# Shaping a minibinder against BamE

The binder in this example covers a largely helical surface of BamE, an outer membrane protein assembly factor from Pseudomonadaceae. On that surface, a pair of isoleucines lies among charged and polar side chains.

Target sequence: MVIVGQQDDGCGNLLTSSEKRQAIIRKEVRSGMSRADVENSLGKPDRVTASNGQQRYHYKEKRKGGSSRQVSFDEAGCVKK

The binder has 71 residues and faces the target with two helices and nearby loops.

Starting sequence: SNGANAPRDGFEGRMNERELRLMARDMVRIKGGSRRASLKFVDMIAPNMSFRQYRRLRRLTRENLAAAHAQ

Predicted structure:
């Protein structure tokens, strides 16, 4: 449902405000989240790279043996599927 | 918007009082009433909001924790 007062999130409004909030709280990343949404979910990235006009956030493992995470954004700054 | 990509128009306008209250409520619920997990999350997202928003969210989170534990 689209509410007239809801602003364009710049990512096609793929996620409602509630869905973004829940994903952020659960430290999840979903298509349609903005860079700000990802930073709210996972924190500031350790490194940011850019290729072909698209950014990628890199998160280093926090513990020995842990996995790194990467989040890729399209040219509009939205998490890619 | 007004056609200008103002350098400091970050995320402050998106985290109004209503959204801060919803964030605090949902955070405490999803984190199972855990004070540690809830406040850790607030500190993690602090760089993406103004100091006033951070203070407000932190206070609202503590209030929701108190309400959850008073039941």
């Amino acid at each position: 449902m689209v509410i007239v007062g809801q602003q364009d999130d710049g990512c096609g409004n793929l996620l409602t405000s509630s869905e973004k909030r829940q994903a952020i709280i659960r430290k999840e990343v979903r298509s349609g989240m903005s860079r700000a949404d990802v930073e709210n979910s996972l924190g500031k990235p350790d490194r940011v790279t850019a290729s072909n006009g698209q950014q990628r956030y890199h998160y280093k493992e926090k513990r020995k043996g842990g996995s790194s995470r990467q989040v890729s954004f399209d040219e509009a700054g939205c998490v890619k599927k | 918007s007004n056609g200008a990509n103002a350098p400091r128009d970050g995320f402050e306008g998106r985290m109004n009082e209503r959204e801060l209250r919803l964030m605090a409520r949902d955070m405490v619920r999803i984190k199972g009433g855990s004070r540690r997990a809830s406040l850790k999350f607030v500190d993690m997202i602090a760089p993406n909001m103004s100091f006033r928003q951070y203070r407000r969210l932190r206070r609202l989170t503590r209030e929701n924790l108190a309400a959850a534990h008073a039941q």

All structures and outcomes here are computed from a model of the interface, and none is measured. Each variant is made from, and compared with, the best design so far, called the template.

## Helix 1 beside the target's Arg21

The L22I variant is predicted to bind far worse than the starting template. The binder's Leu22, in helix 1, rests against the target's Arg21, but with isoleucine the model finds no reliable placement for the binder. Isoleucine is the same size as leucine but branches at the β-carbon, next to the backbone, which may suit this helical site poorly.

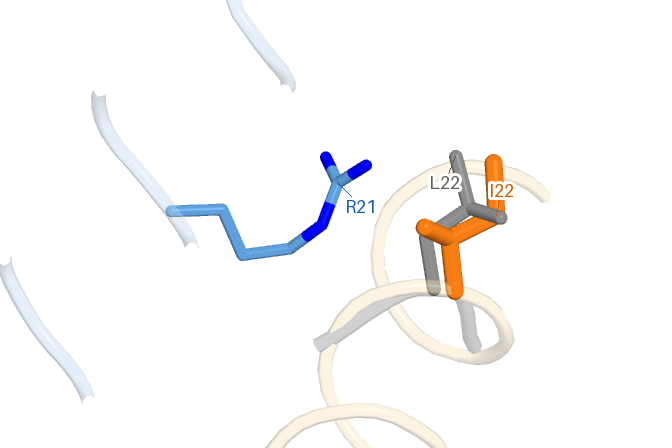
L22I on the template's pose, with the old side chain gray, the new one orange and the target's Arg21 blue. Here and below, any dashes link polar atoms that lie close in one sampled model; the text goes by what most predictions agree on, which may be fewer bonds.

L22D leaves predicted binding about the same, and the template is kept. The pose shifts, and Asp22 lies against the target's Arg21 as leucine does, without forming a salt bridge. The position apparently does not require a hydrophobic side chain.

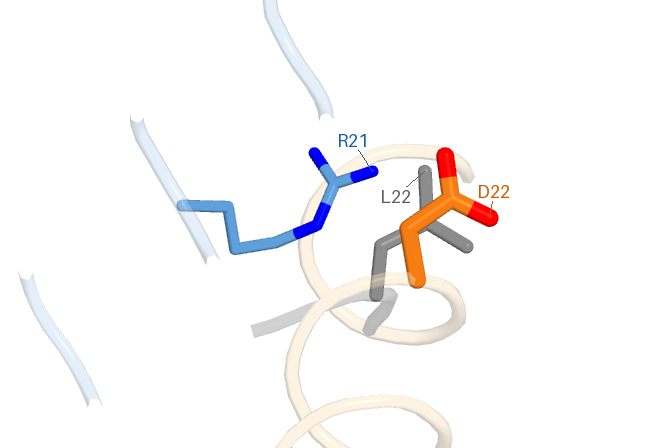
L22D beside the target's Arg21.

L22V is expected to hurt greatly. No dependable complex emerges once valine replaces the leucine that meets the target's Arg21. Valine shares isoleucine's β-branch and aspartate does not, so shape seems to matter more here than polarity.

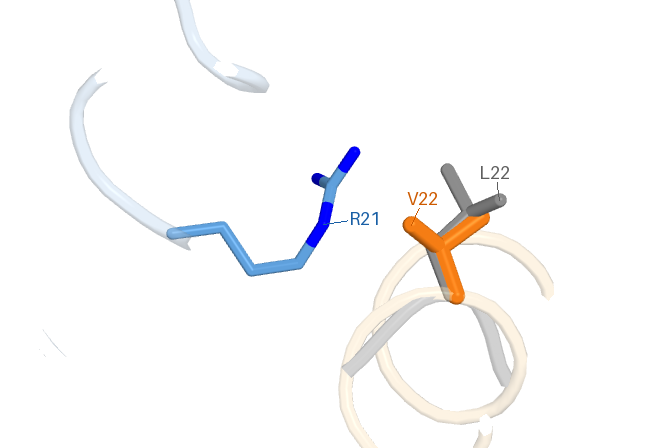
L22V on the template's pose, beside the target's Arg21.

## The loops and the helical face

With F11D, the design is predicted to bind far worse. The binder's Phe11 reaches from a loop to the target's Ala36, whereas the variant has no well-defined binding mode. A short carboxylate is probably a poor substitute for an aromatic ring against this nonpolar spot.

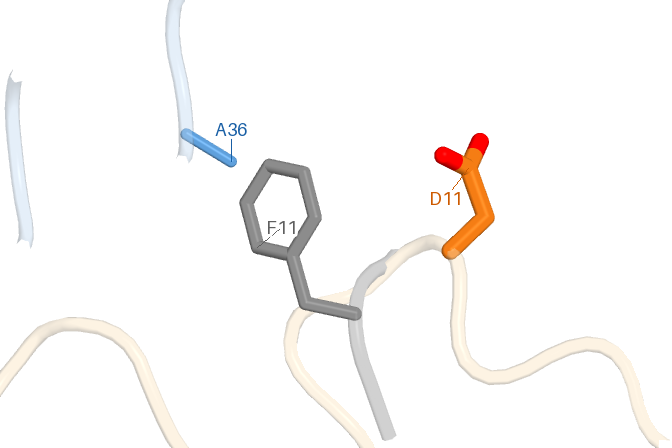
F11D on the template's pose, near the target's Ala36.

E19K + D26I + F41I is expected to hurt badly. In the template, Glu19 has no steady partner, Asp26 forms a salt bridge with the target's Arg21, and Phe41 in helix 2 covers the target's Ile24 and Ile25. The variant cannot be placed with confidence. Losing the charge pair or the ring could explain this, but the edits cannot be judged separately.

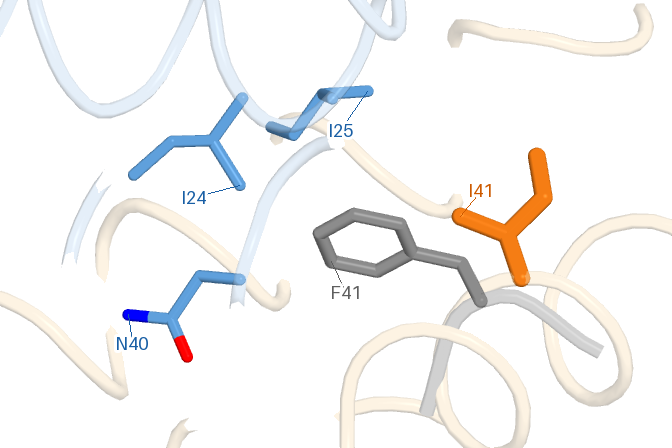
F41I on the template's pose, with the target's Ile24, Ile25 and Asn40.

Predicted binding is also much worse for D26I + I45S + N48K. Besides removing the salt bridge, these edits shorten Ile45, which touches the target's Asn40, and replace Asn48, which hydrogen-bonds to that same residue and contacts the target's Glu39. The model settles on no clear pose, and any of the three could be responsible.

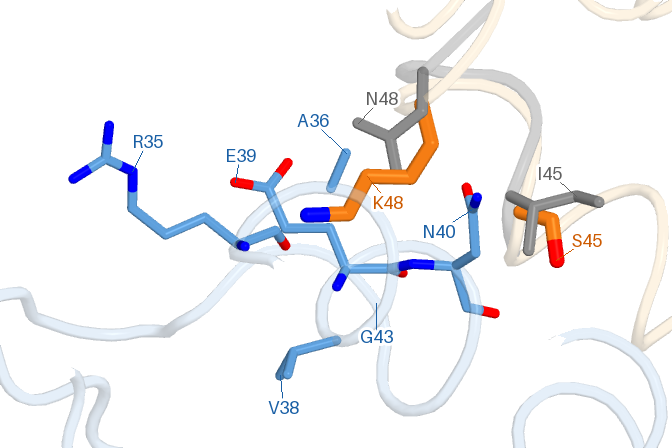
N48K and I45S on the template's pose, near the target's Glu39 and Asn40.

N48Y is expected to help, and this variant becomes the template. Tyr48 gives up asparagine's hydrogen bond and lies against the target's Glu39 and Asn40. The pose shifts, and packing is lost between binder Asp26 and target Arg21, and between binder Ile45 and target Asn40. The broad ring presumably more than repays these losses.

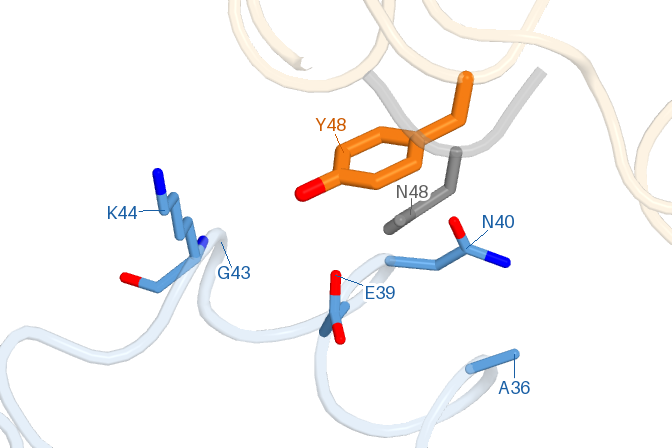
N48Y with the target's Glu39, Asn40 and neighboring residues.

Against this new template, R18Y + M23Q + I45W is predicted to bind far worse. Before the edits, the binder's Arg18 has no steady contact, its Met23 nestles against the target's Arg21 and Ile25, and its Ile45 only grazes the target's Asn40. Afterward, the binder's placement is uncertain. Added polarity at 23 or bulk at 45 might be responsible, but so might the edit at 18.

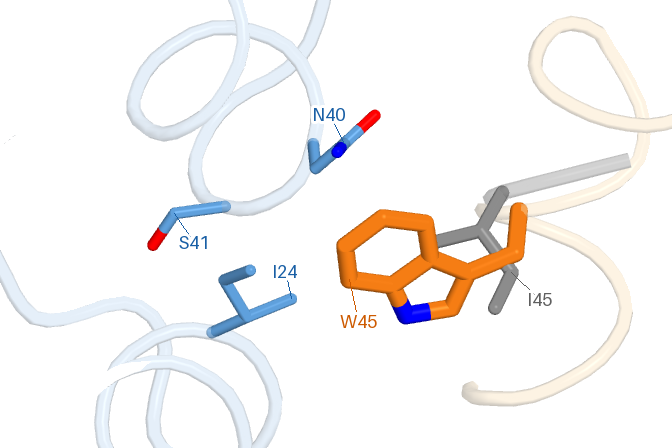
I45W on the template's pose, with the target's Ile24, Asn40 and Ser41.

F41R is expected to hurt severely. Where Phe41 covers the target's Ile24 and Ile25, arginine only brushes the latter, and the binder adopts a different pose. This hydrophobic patch probably offers a charged group little in return for shedding its water.

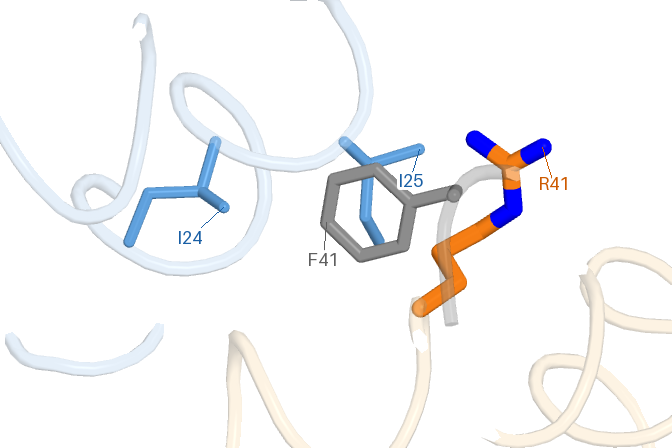
F41R facing the target's Ile24 and Ile25.

The R18M variant is predicted to bind much worse. The binder's Arg18 makes no lasting contact with the target, yet methionine leaves the model without a trustworthy pose. The contacts do not explain this result.

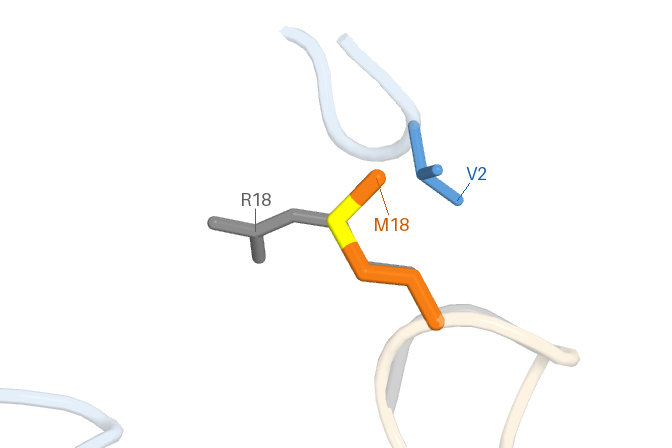
R18M on the template's pose, with the target's Val2.

E12V + R18N + Y48W is predicted to bind far better, and all three edits enter the template. Unlike Glu12, which has no steady partner, Val12 fits against the target's Ile24 and Asn40 and hydrogen-bonds to the latter through its backbone. Trp48 keeps the contact with the target's Glu39 and trades Asn40 for Lys44, while the binder's Asn18 makes no steady contact.

As the pose shifts, the binder's Phe11 gains the target's Ser17, Lys20 and Arg21, and its Ile30 leaves the target's Gln22. Closer engagement of the loop holding positions 11 and 12 is a plausible explanation, although no single edit can take the credit.

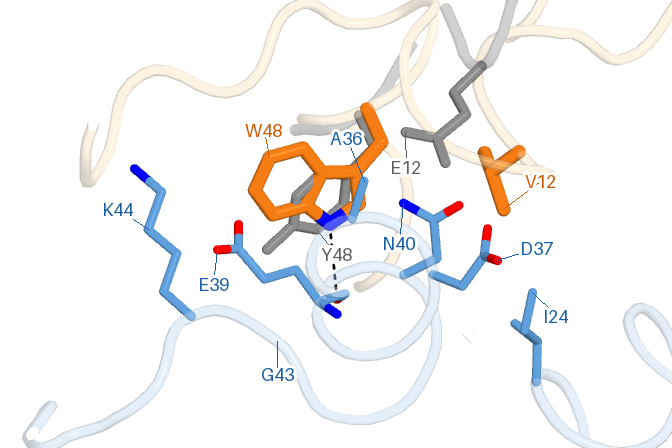
Y48W and E12V among target residues including Ile24, Glu39, Asn40 and Lys44.

## Along helix 1

L22H is expected to make little difference and is not carried forward. Histidine keeps leucine's contact with the target's Arg21, and the binder's Arg25 no longer sits close to that like charge, with no evident net benefit. Histidine also lacks a β-branch, which fits the earlier pattern at this position.

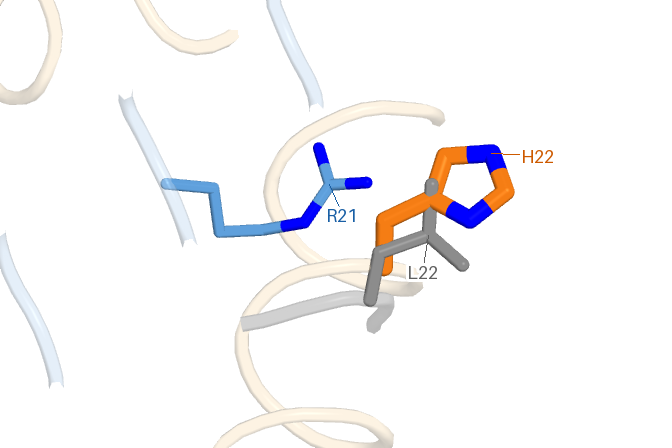
L22H beside the target's Arg21.

D26L makes predicted binding far worse. In the template, Asp26 both leans on the target's Arg21 and pairs with its charge, while the leucine variant yields no reliable complex. The two side chains are similar in shape, so this single edit suggests that the salt bridge matters. Its loss may also contribute in both variants containing D26I.

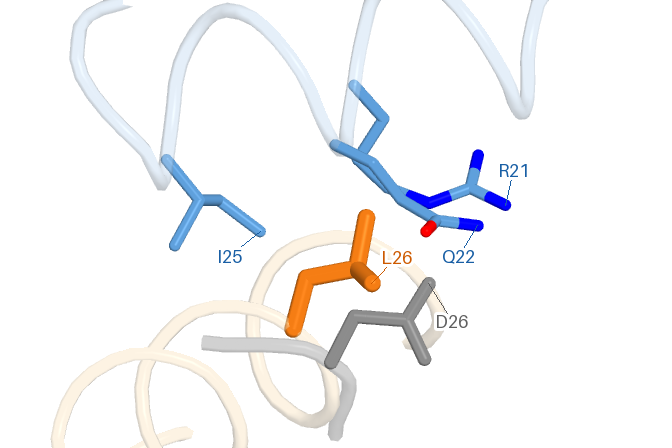
D26L on the template's pose, with the target's Arg21, Gln22 and Ile25.

The K31R variant is predicted to bind about as well as the template, which stays in place. Lysine and arginine each donate a hydrogen bond to the backbone of the target's Ile25, so the edit preserves both charge and contact.

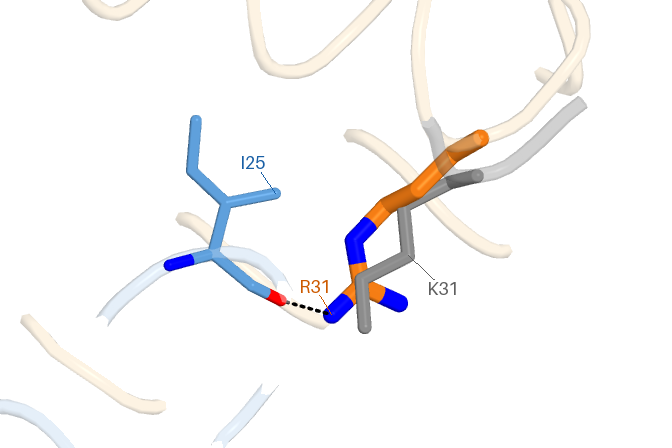
K31R beside the target's Ile25.

## The N-terminal loop and the isoleucine patch

V12L is expected to help and is carried into the template. Leu12 retains valine's contacts with the target's Ile24 and Asn40, including the backbone hydrogen bond. Elsewhere, binder Asn5 gains a hydrogen bond to target Tyr57, and binder Met44 parts from target Lys27. The longer side chain may fill the site better, or it may help by repositioning the loop.

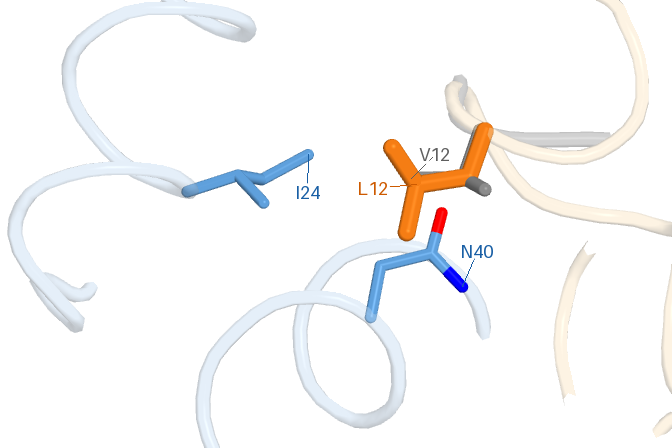
V12L with the target's Ile24 and Asn40.

N5E + K31I + F41W is predicted to bind far worse. The template's Asn5 contacts the target's Arg35, Ala36 and Glu39, with hydrogen bonds to Glu39 and Tyr57. Its Lys31 now scarcely reaches the target's Ile25, while its Phe41 still covers both isoleucines. The variant has no convincing pose. Glu5 might repel the target's Glu39, or tryptophan might crowd the patch, but none of the three edits is tested alone.

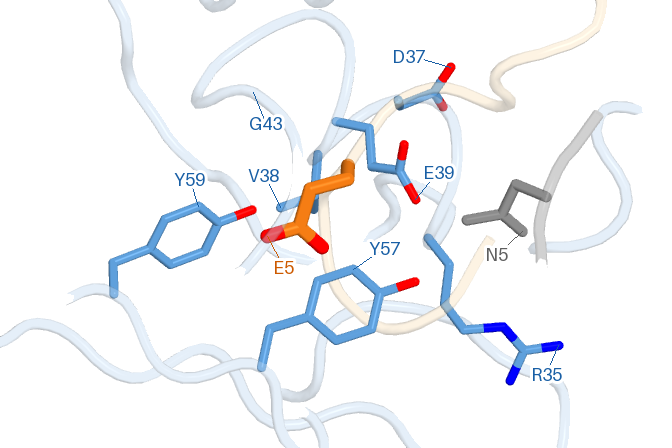
N5E on the template's pose, near the target's Arg35, Glu39 and Tyr57.

## The whole interface

The best design is the V12L variant, which differs from the start by E12L + R18N + N48W. It is predicted to bind far better than the start, with a confidently modelled interface.

Final sequence: SNGANAPRDGFLGRMNENELRLMARDMVRIKGGSRRASLKFVDMIAPWMSFRQYRRLRRLTRENLAAAHAQ

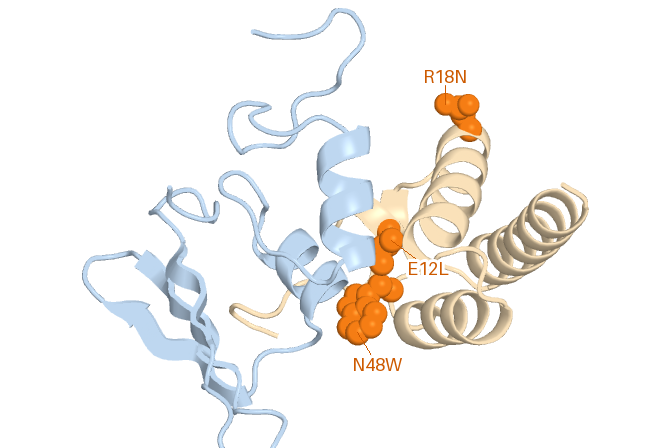
The final complex, with the target pale blue, the binder pale orange and the side chains that differ from the start as orange spheres.

The predictions favor a binder that surrounds the target's Ile24 and Ile25 with nonpolar side chains, here Phe11, Leu12, Met23, Met27, Ile30 and Phe41. Leucine is preferred to valine at binder position 12, and aspartate at 26 supplies a charge partner for the target's Arg21. Near the target's Glu39, the favored design has an aromatic ring at binder position 48 and a neutral, hydrogen-bonding asparagine at 5.

Binder position 22 accepts leucine, aspartate or histidine, and position 31 accepts lysine or arginine. The predictions argue against β-branched residues at 22, aspartate at 11, arginine at 41 and a nonpolar replacement for Asp26. They also disfavor methionine at 18, so even a position without a steady target contact cannot be assumed free to vary.